# Editing a minibinder against a Streptococcus regulator of polyketide synthase expression

The starting design was a 64-residue minibinder, modelled with two helices lying against a Streptococcus regulator of polyketide synthase expression.

Target sequence, possibly one domain of the protein: MTSKDQLQQLFPKGRISTSRSESEELQLPLSEGVWFTLSKEDLTERELGLVELLLGELTQESQHPWAHYFHGTGPIPQELTTLQVIHAHIWTVSDEDGRQAWLDMMTKLLPNLKAYYTTNGHDYTFVLEQSTLFDVREILGDTLSAMEFDFGLRMTLFLGQMWPEKVVGLWPKLVMAEQSIFANWRTHHHQSNLLTFSQLYLWAGQLYPVFKEGLAPLIVHQQLEKEILALWQEGAVLTKAAQSLYIHRNTLQYRLDKWYDWTGLQLKDLTDLAVCYMVIVDMNL

Starting binder: RKSEEEIEEAAEEYMEAREELFQAAQEAADDDDDDDDGYGSFSPELREKVSQALEAYRRLLRLL

Folding the sequences together gives this model.
């Protein structure tokens, strides 16, 4: 991201605009719907060449329809019931044949994959229509080391959250926040790993308010606030939590199963439970 | 009002609490086996780290 002030100092005749301009101008994106706008006639040949190279890089990175959608510059390419994104970062790769073999293997391992793209050859986005019938964590967890060995790669995979259609209006912001927390995590950690959304949420999810904006409506819609609090209090012991709620354990189990089917989060798993608990507590802050 | 030194200390405590919570969550990842119905082993460490991270976060927010 380039600072408005830095651009203004480099190009004093530039201006901020919120609309697309005419063909005699160049527009550098600052944020969604906001551009730093330059007239071509105000640029030297060298400046024009450099700005056009930068714009070419930016527009090429955002040309995939799913990238346009997540960046807020295009419509959703395909309607999904439940979105999950896998974010992959390649630390090292021995050669391009290994990279291509890895991509082929990912496609075979993920029959629910709708698309993938990369912005720079090292950061890949895999778009899934997900359900709990495909245990992506197990599949990729079991195969990560073998893929690294067979294809000569070092990588970290971050399994984004299963986002139901209920929050489809937030999907672009949620996916971009997942990309951001993963990028932030990578500034502190350089090992090959398979990360879950819950692990990164516990690490720094509170710094990304859109995650709460995505999860809180789901918890409220299923009316699970008291159940999550009871499970947290009782150490995720189903029978004790049900007793404290004055309901049968089978009733509680049924509600946890519905939540899992909808979100992929297991409230009997202490890590997933902790995320949901933190969201509820943060809602009340 | 609080000094910049107090804000920096609170931010560092929050960052440390976050990292400890992440490590505890990774250690707990293989404990999702089926101790589910009559008895479960709660991870006091994970619960303690969540509480510490929340308290550190609240402290930081009050200073900002």
């Amino acid at each position: 991201m380039t600072s408005k002030d830095q651009l203004q100092q480099l190009f004093p005749k530039g201006r901020i605009s919120t609309s697309r301009s005419e063909s005699e101008e160049l527009q550098l994106p600052l944020s969604e719907g906001v551009w730093f706008t330059l007239s071509k006639e105000d640029l030297t040949e060298r400046e024009l060449g450099l700005v056009e190279l930068l714009l070419g890089e930016l527009t090429q990175e955002s040309q995939h329809p799913w990238a346009h959608y997540f960046h807020g510059t295009g419509p959703i390419p395909q309607e999904l019931t439940t979105l999950q994104v896998i974010h992959a970062h390649i630390w090292t790769v021995s050669d391009e044949d290994g990279r291509q073999a890895w991509l082929d293997m990912m496609t075979k391992l993920l029959p629910n994959l709708k698309a993938y793209y990369t912005t720079n050859g090292h950061d890949y986005t895999f778009v899934l229509e997900q359900s709990t019938l495909f245990d992506v964590r197990e599949i990729l967890g079991d195969t990560l080391s073998a893929m690294e060995f067979d294809f000569g790669l070092r990588m970290t995979l971050f399994l984004g959250q299963m986002w139901p259609e209920k929050v489809v209006g937030l999907w672009p912001k949620l996916v971009m926040a997942e990309q951001s927390i993963f990028a932030n995590w990578r500034t502190h950690h350089h090992q090959s790993n398979l990360l879950t959304f819950s692990q990164l949420y516990l690490w720094a999810g509170q710094l990304y308010p859109v995650f709460k904006e995505g999860l809180a409506p789901l918890i409220v819609h299923q009316q699970l606030e008291k159940e999550i609090l009871a499970l947290w209090q009782e150490g995720a012991v189903l029978t004790k939590a049900a007793q404290s709620l004055y309901i049968h354990r089978n009733t509680l189990q049924y509600r946890l199963d519905k939540w899992y089917d909808w979100t992929g989060l297991q409230l009997k798993d202490l890590t997933d439970l902790a995320v949901c608990y933190m969201v509820i507590v943060d809602m009340n802050l | 009002r609080k000094s910049e030194e107090e804000i920096e200390e609170a931010a560092e405590e929050y960052m440390e609490a976050r990292e400890e919570l992440f490590q505890a969550a990774q250690e707990a990842a293989d404990d999702d086996d089926d101790d589910d119905d009559g008895y479960g082993s709660f991870s006091p460490e994970l619960r303690e780290k969540v509480s510490q991270a929340l308290e550190a976060y609240r402290r930081l927010l009050r200073l900002l």

On binder helix 1, F22 sat among target W185, L195, Q199 and W203, and L21 met target L202. Nearby, binder Y14, R18 and E19 hydrogen-bonded to the target. On helix 2, binder F42, L46, R47, V50 and L54 covered a mostly hydrophobic surface that included target W232, L270, Y277, M278 and V281, while binder Y57 reached target Q206 and L285.

All structures and effects here came from computation, not experiment. Each variant was compared with the incumbent, the best design up to that point, and every edit was to the binder.

## 1. E19F, A25H, G40M

E19F, A25H and G40M on the target: probable impairment, and a large one. The variant could not be placed reliably. Binder E19 had hydrogen-bonded to target H189 and W203, which a phenylalanine side chain cannot do. Binder A25 had grazed target Q199, L202 and T271, so histidine may have crowded that spot, while G40 in the binder's loop had no consistent contact. No single edit could be blamed.

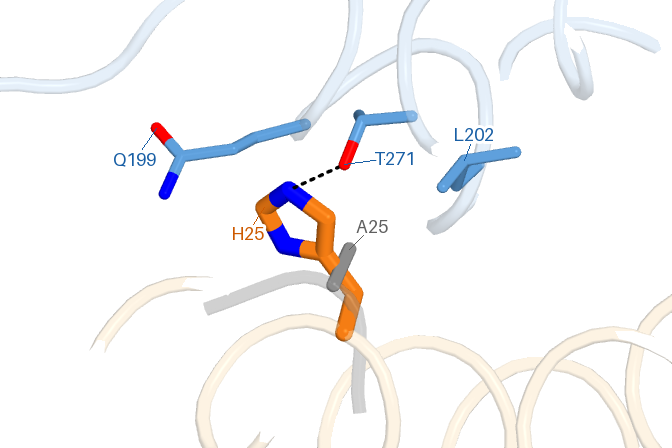
Binder A25H near target Q199, L202 and T271, with the old side chain gray, the new one orange and target residues blue. In every panel, a dashed line is a polar contact in that particular model; the text goes by what most predictions agree on, which may be fewer bonds.

## 2. Y14N, F22V, D37E

Y14N, F22V and D37E — predicted call: much worse. No dependable pose emerged. Valine probably could not fill the space binder F22 had occupied around target W185 and W203, and asparagine removed the ring resting on target L207. Binder D37 had made no lasting contact, leaving the aromatic losses as the likelier causes.

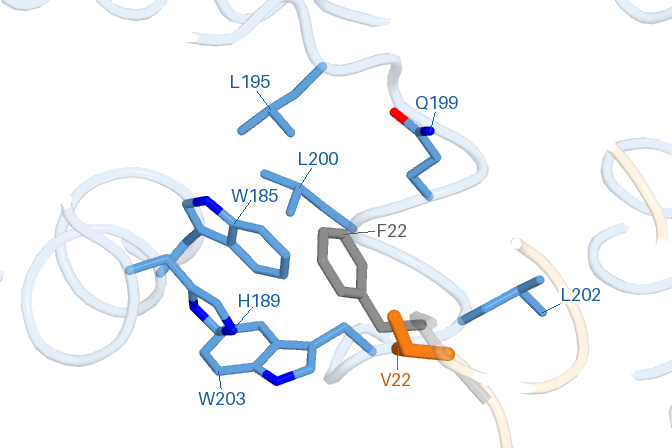
Binder F22V among target W185, L195, Q199 and W203.

## 3. Y14H

Y14H likely favored complex formation. Histidine kept the hydrogen bond to target Q206 but gave up contact with L207. Further along helix 1, binder E4 gained contact with target K4, though close to the like-charged D5, and binder I7 met target V34. The smaller ring may have let the helix settle differently. This variant became the incumbent.

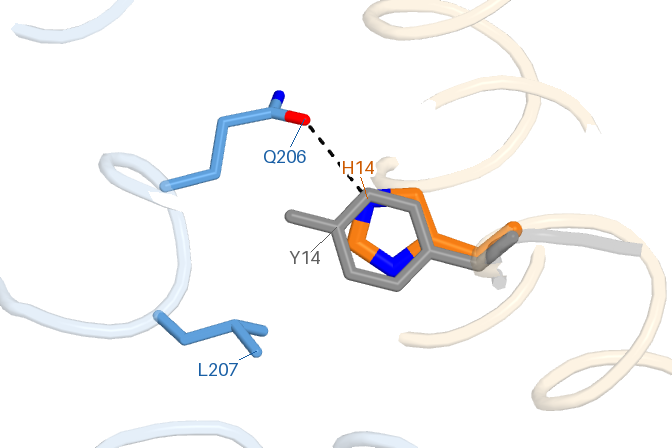
Binder Y14H beside target Q206 and L207, with the old binder superimposed on the new pose.

## 4. E4Q, L21I, L46Q

E4Q, L21I and L46Q on the target: probable severe impairment. Binder Q4 lost the contacts with target S3 and K4, I21 kept target L202 but not M278, and Q46 left target L270. Binder I7, F42 and V50 also shed contacts, although binder Q26 gained a hydrogen bond to target Q199. Poorer hydrophobic packing plausibly contributed, and the incumbent stayed.

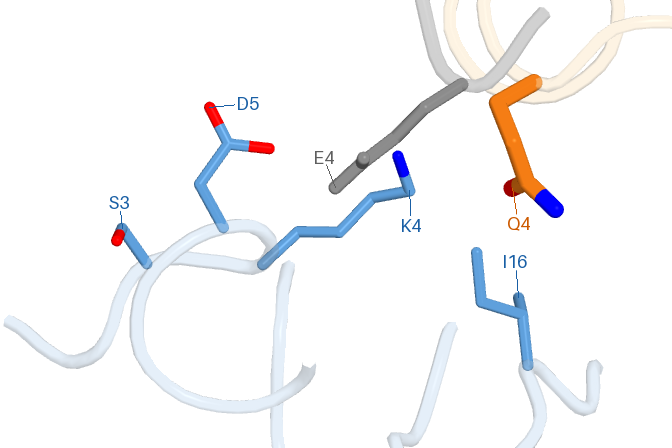
Binder E4Q near target S3, K4, D5 and I16.

## 5. L54N

L54N — predicted call: far worse. On helix 2, leucine had rested against target M278 and V281. Asparagine kept M278 and hydrogen-bonded to target Q206, but lost V281. Binder E4 and I7 also lost contacts, while H14 and Q26 gained some. The new polar interaction apparently could not replace leucine on this nonpolar patch.

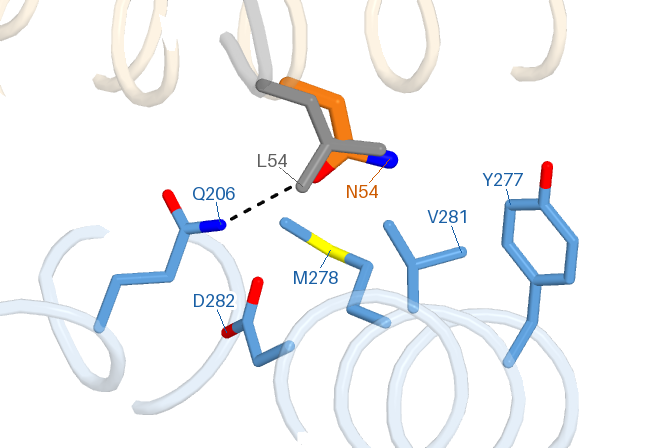
Binder L54N with target Q206, Y277, M278, V281 and D282.

## 6. L46W, R47W, V50L

L46W, R47W and V50L likely disfavored complex formation strongly. The model found no trustworthy arrangement. Binder L46 had met target L270, R47 had hydrogen-bonded to the backbone of target W232 and Q233, and V50 had fitted against target W232, Y277 and M278. Added bulk may have overfilled this face, and losing arginine's hydrogen bonds could also have mattered.

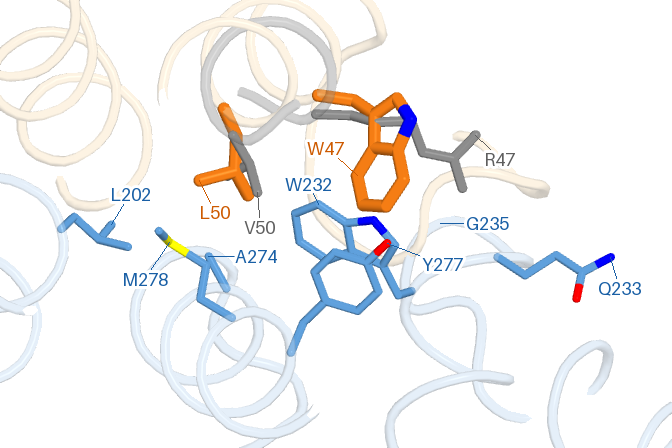
Binder V50L and R47W near target W232, Q233, Y277 and M278, with the variant superimposed on the earlier pose.

## 7. E19K, F22V, G38F

E19K, F22V and G38F on the target: probable major impairment. The binder's position became uncertain. Lysine replaced the hydrogen-bond acceptor facing target H189 and W203, valine again removed the neighboring ring, and phenylalanine replaced a flexible loop glycine that had skimmed target V237, L238 and T239. Any of these could have contributed.

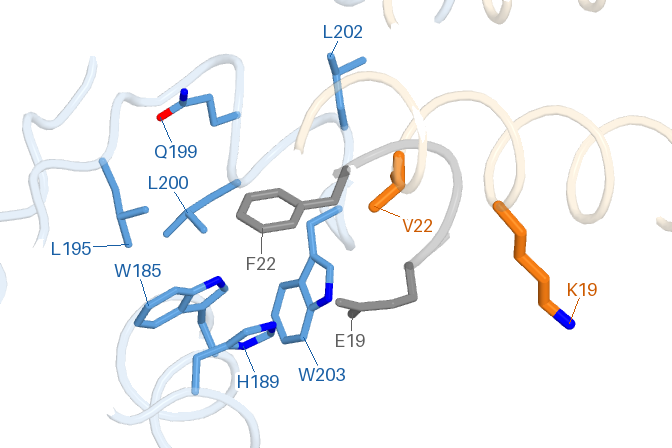
Binder F22V and E19K beside target W185, H189, L195 and W203.

## 8. E4L, F42Y, S43A

E4L, F42Y and S43A — predicted call: better. Binder L4 still touched target K4, losing the backbone hydrogen bond but also the like-charge pairing with target D5. Binder Y42 gave up phenylalanine's contacts with target W232, G235 and L270, while A43, like serine, only brushed L270. Elsewhere, binder E8 gained a hydrogen bond to target S31, and binder H14 and R18 settled against target Q206 and L207, respectively. Gains along helix 1 may have outweighed the losses, which included binder L60 leaving target V34. All three edits were carried forward.

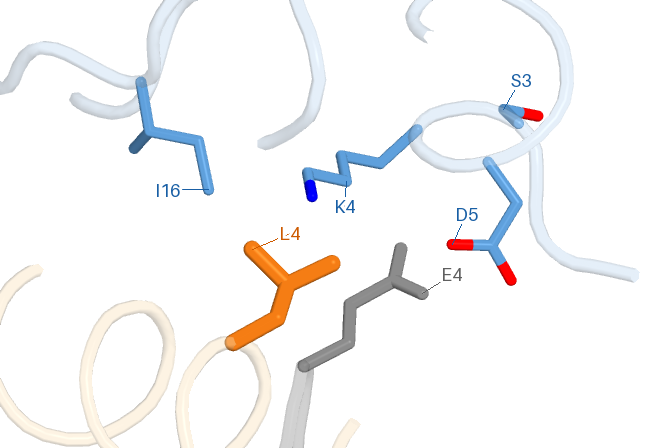
Binder E4L near target S3, K4, D5 and I16.

## 9. I7V, R18V, A25V

I7V, R18V and A25V likely disfavored complex formation by a wide margin. No reliable complex was predicted. Binder R18 had stretched across target W203, A204 and L207 and hydrogen-bonded to the W203 backbone. Valine has neither that reach nor a side-chain donor, making R18V the leading suspect. Shortening binder I7 against target V34, or enlarging A25, could not be excluded.

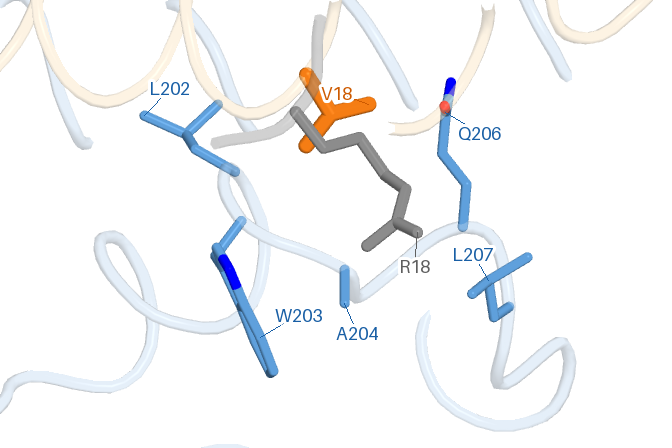
Binder R18V with target L202, W203, A204, Q206 and L207.

## 10. L54N

L54N on the target, now in the updated incumbent: probable large impairment. Asparagine again hydrogen-bonded to target Q206, but this time lost both M278 and V281. Binder E8, H14 and F22 lost contacts too. The same result in two backgrounds supported a need for a hydrophobic side chain here.

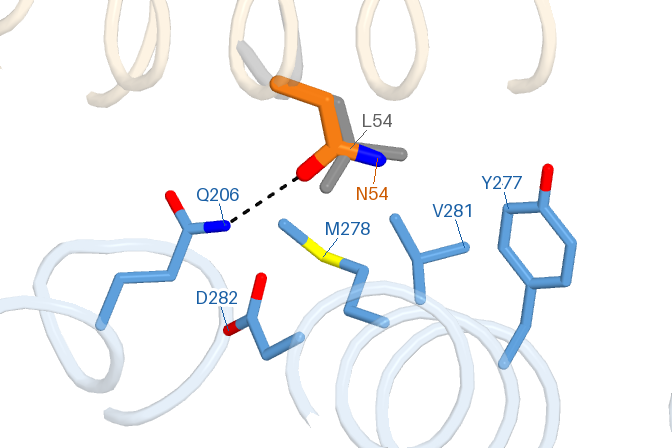
Binder L54N beside target Q206, M278 and V281.

## 11. M15A, Q26M, A53V

M15A, Q26M and A53V — predicted call: better. Binder A15 largely withdrew from target E32. Binder M26 lay against target Q199, which glutamine had only grazed, and V53 lightly touched target M278 as well as Q206. Binder F22 gained target H189 and Y57 gained target D282, while binder D32 no longer sat near the like-charged target D269. These shifts may have offset binder L21 losing target M278 and Y57 losing its hydrogen bond to the target Q206 backbone. All three edits entered the incumbent, their separate contributions unknown.

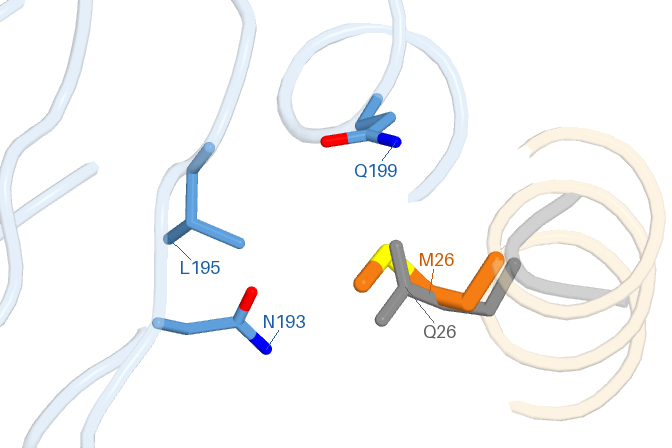
Binder Q26M near target N193, L195 and Q199.

## 12. E8I, E45Q, Y57H

E8I, E45Q and Y57H likely left complex formation about unchanged. Binder I8 touched target S31 without glutamate's hydrogen bond, and position 45 remained out of regular contact. Binder H57 gave up target D282 and L285 but added a hydrogen bond to Q206, possibly an even trade. The incumbent stayed.

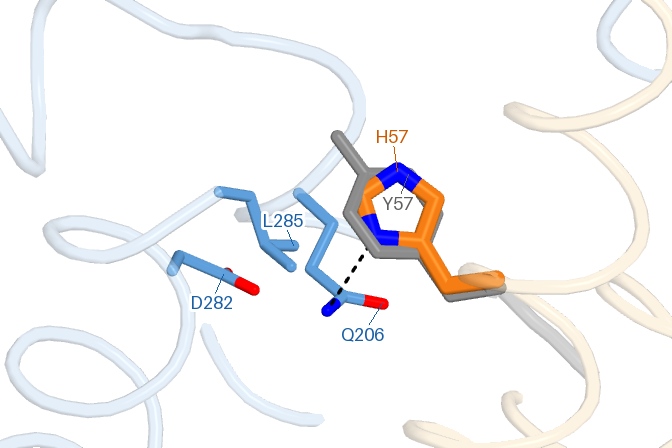
Binder Y57H with target Q206, D282 and L285.

## 13. E8I, E12K, A25V

E8I, E12K and A25V on the target: probable wash. Binder I8 again kept contact with target S31, which binder K12 only brushed, and V25 sat lightly against target Q199, L202 and T271. The tolerance of A25V here suggested that it had not been the main problem in variant 9. None of these edits was kept.

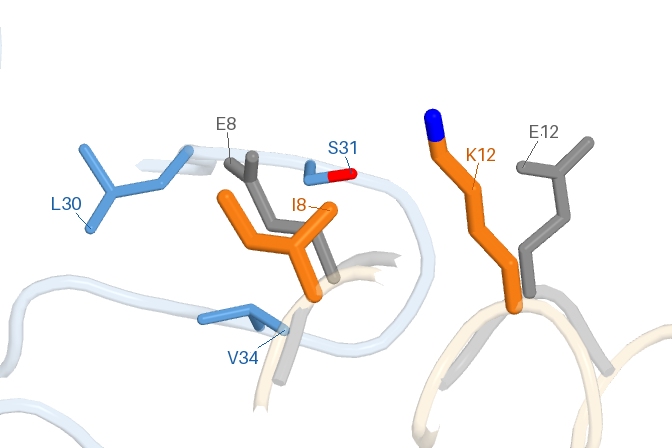
Binder E8I and E12K near target L30, S31 and V34.

## 14. Y57H

Y57H — predicted call: no real difference. Alone, histidine again stayed against target Q206 and exchanged contact with D282 and L285 for a hydrogen bond to Q206. Either ring seemed acceptable at this end of helix 2, and tyrosine remained.

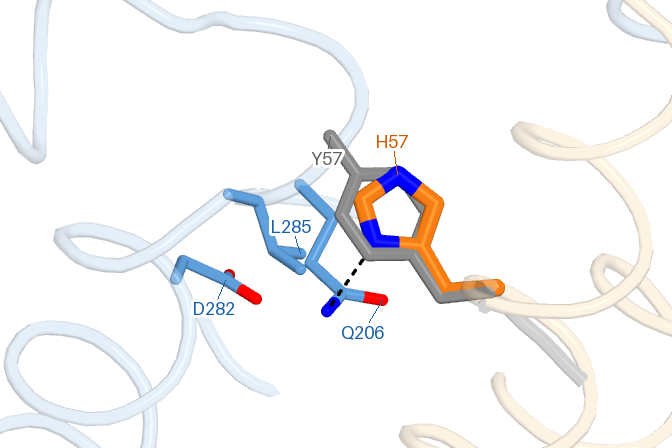
Binder Y57H beside target Q206, D282 and L285.

## The final design and what this target wants

The best design was variant 11, carrying E4L, Y14H, M15A, Q26M, F42Y, S43A and A53V. It was predicted to be far better than the start, with a confidently modelled interface.

Final binder: RKSLEEIEEAAEEHAEAREELFQAAMEAADDDDDDDDGYGSYAPELREKVSQVLEAYRRLLRLL

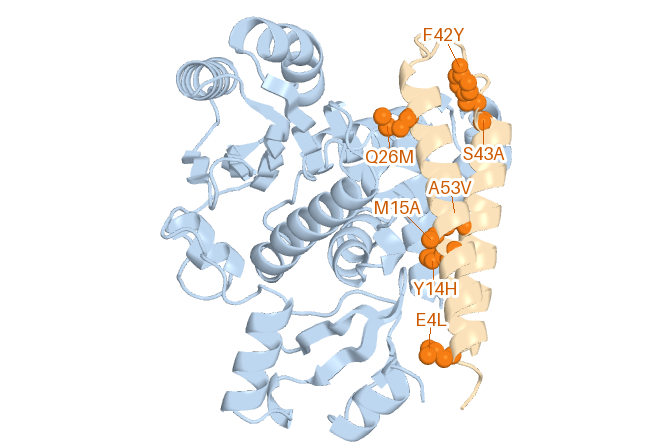
The final complex, with the target pale blue, the binder pale orange and side chains that differ from the start as orange spheres.

On helix 1, the predictions favor histidine over tyrosine at binder position 14, facing target Q206, the only gain traced to a single edit. They also favor keeping the group around target W203: an aromatic ring at binder 22, a long hydrogen-bond donor at 18 and an acceptor at 19. That advice is less certain, because those positions changed only alongside others. Leucine at binder 4 and methionine at 26 likewise belonged to favorable combinations.

On helix 2, the clearest predicted preference is for hydrophobic leucine over asparagine at binder 54, against target M278 and V281. Grouped edits also support keeping binder L46, R47 and V50 over target L270, W232 and Y277. Binder positions 8, 12, 45 and 57 tolerated what was tried. The predictions argue against shrinking the helix 1 anchors, adding bulk across the helix 2 face, or making its central leucines polar, even where that brings a new hydrogen bond.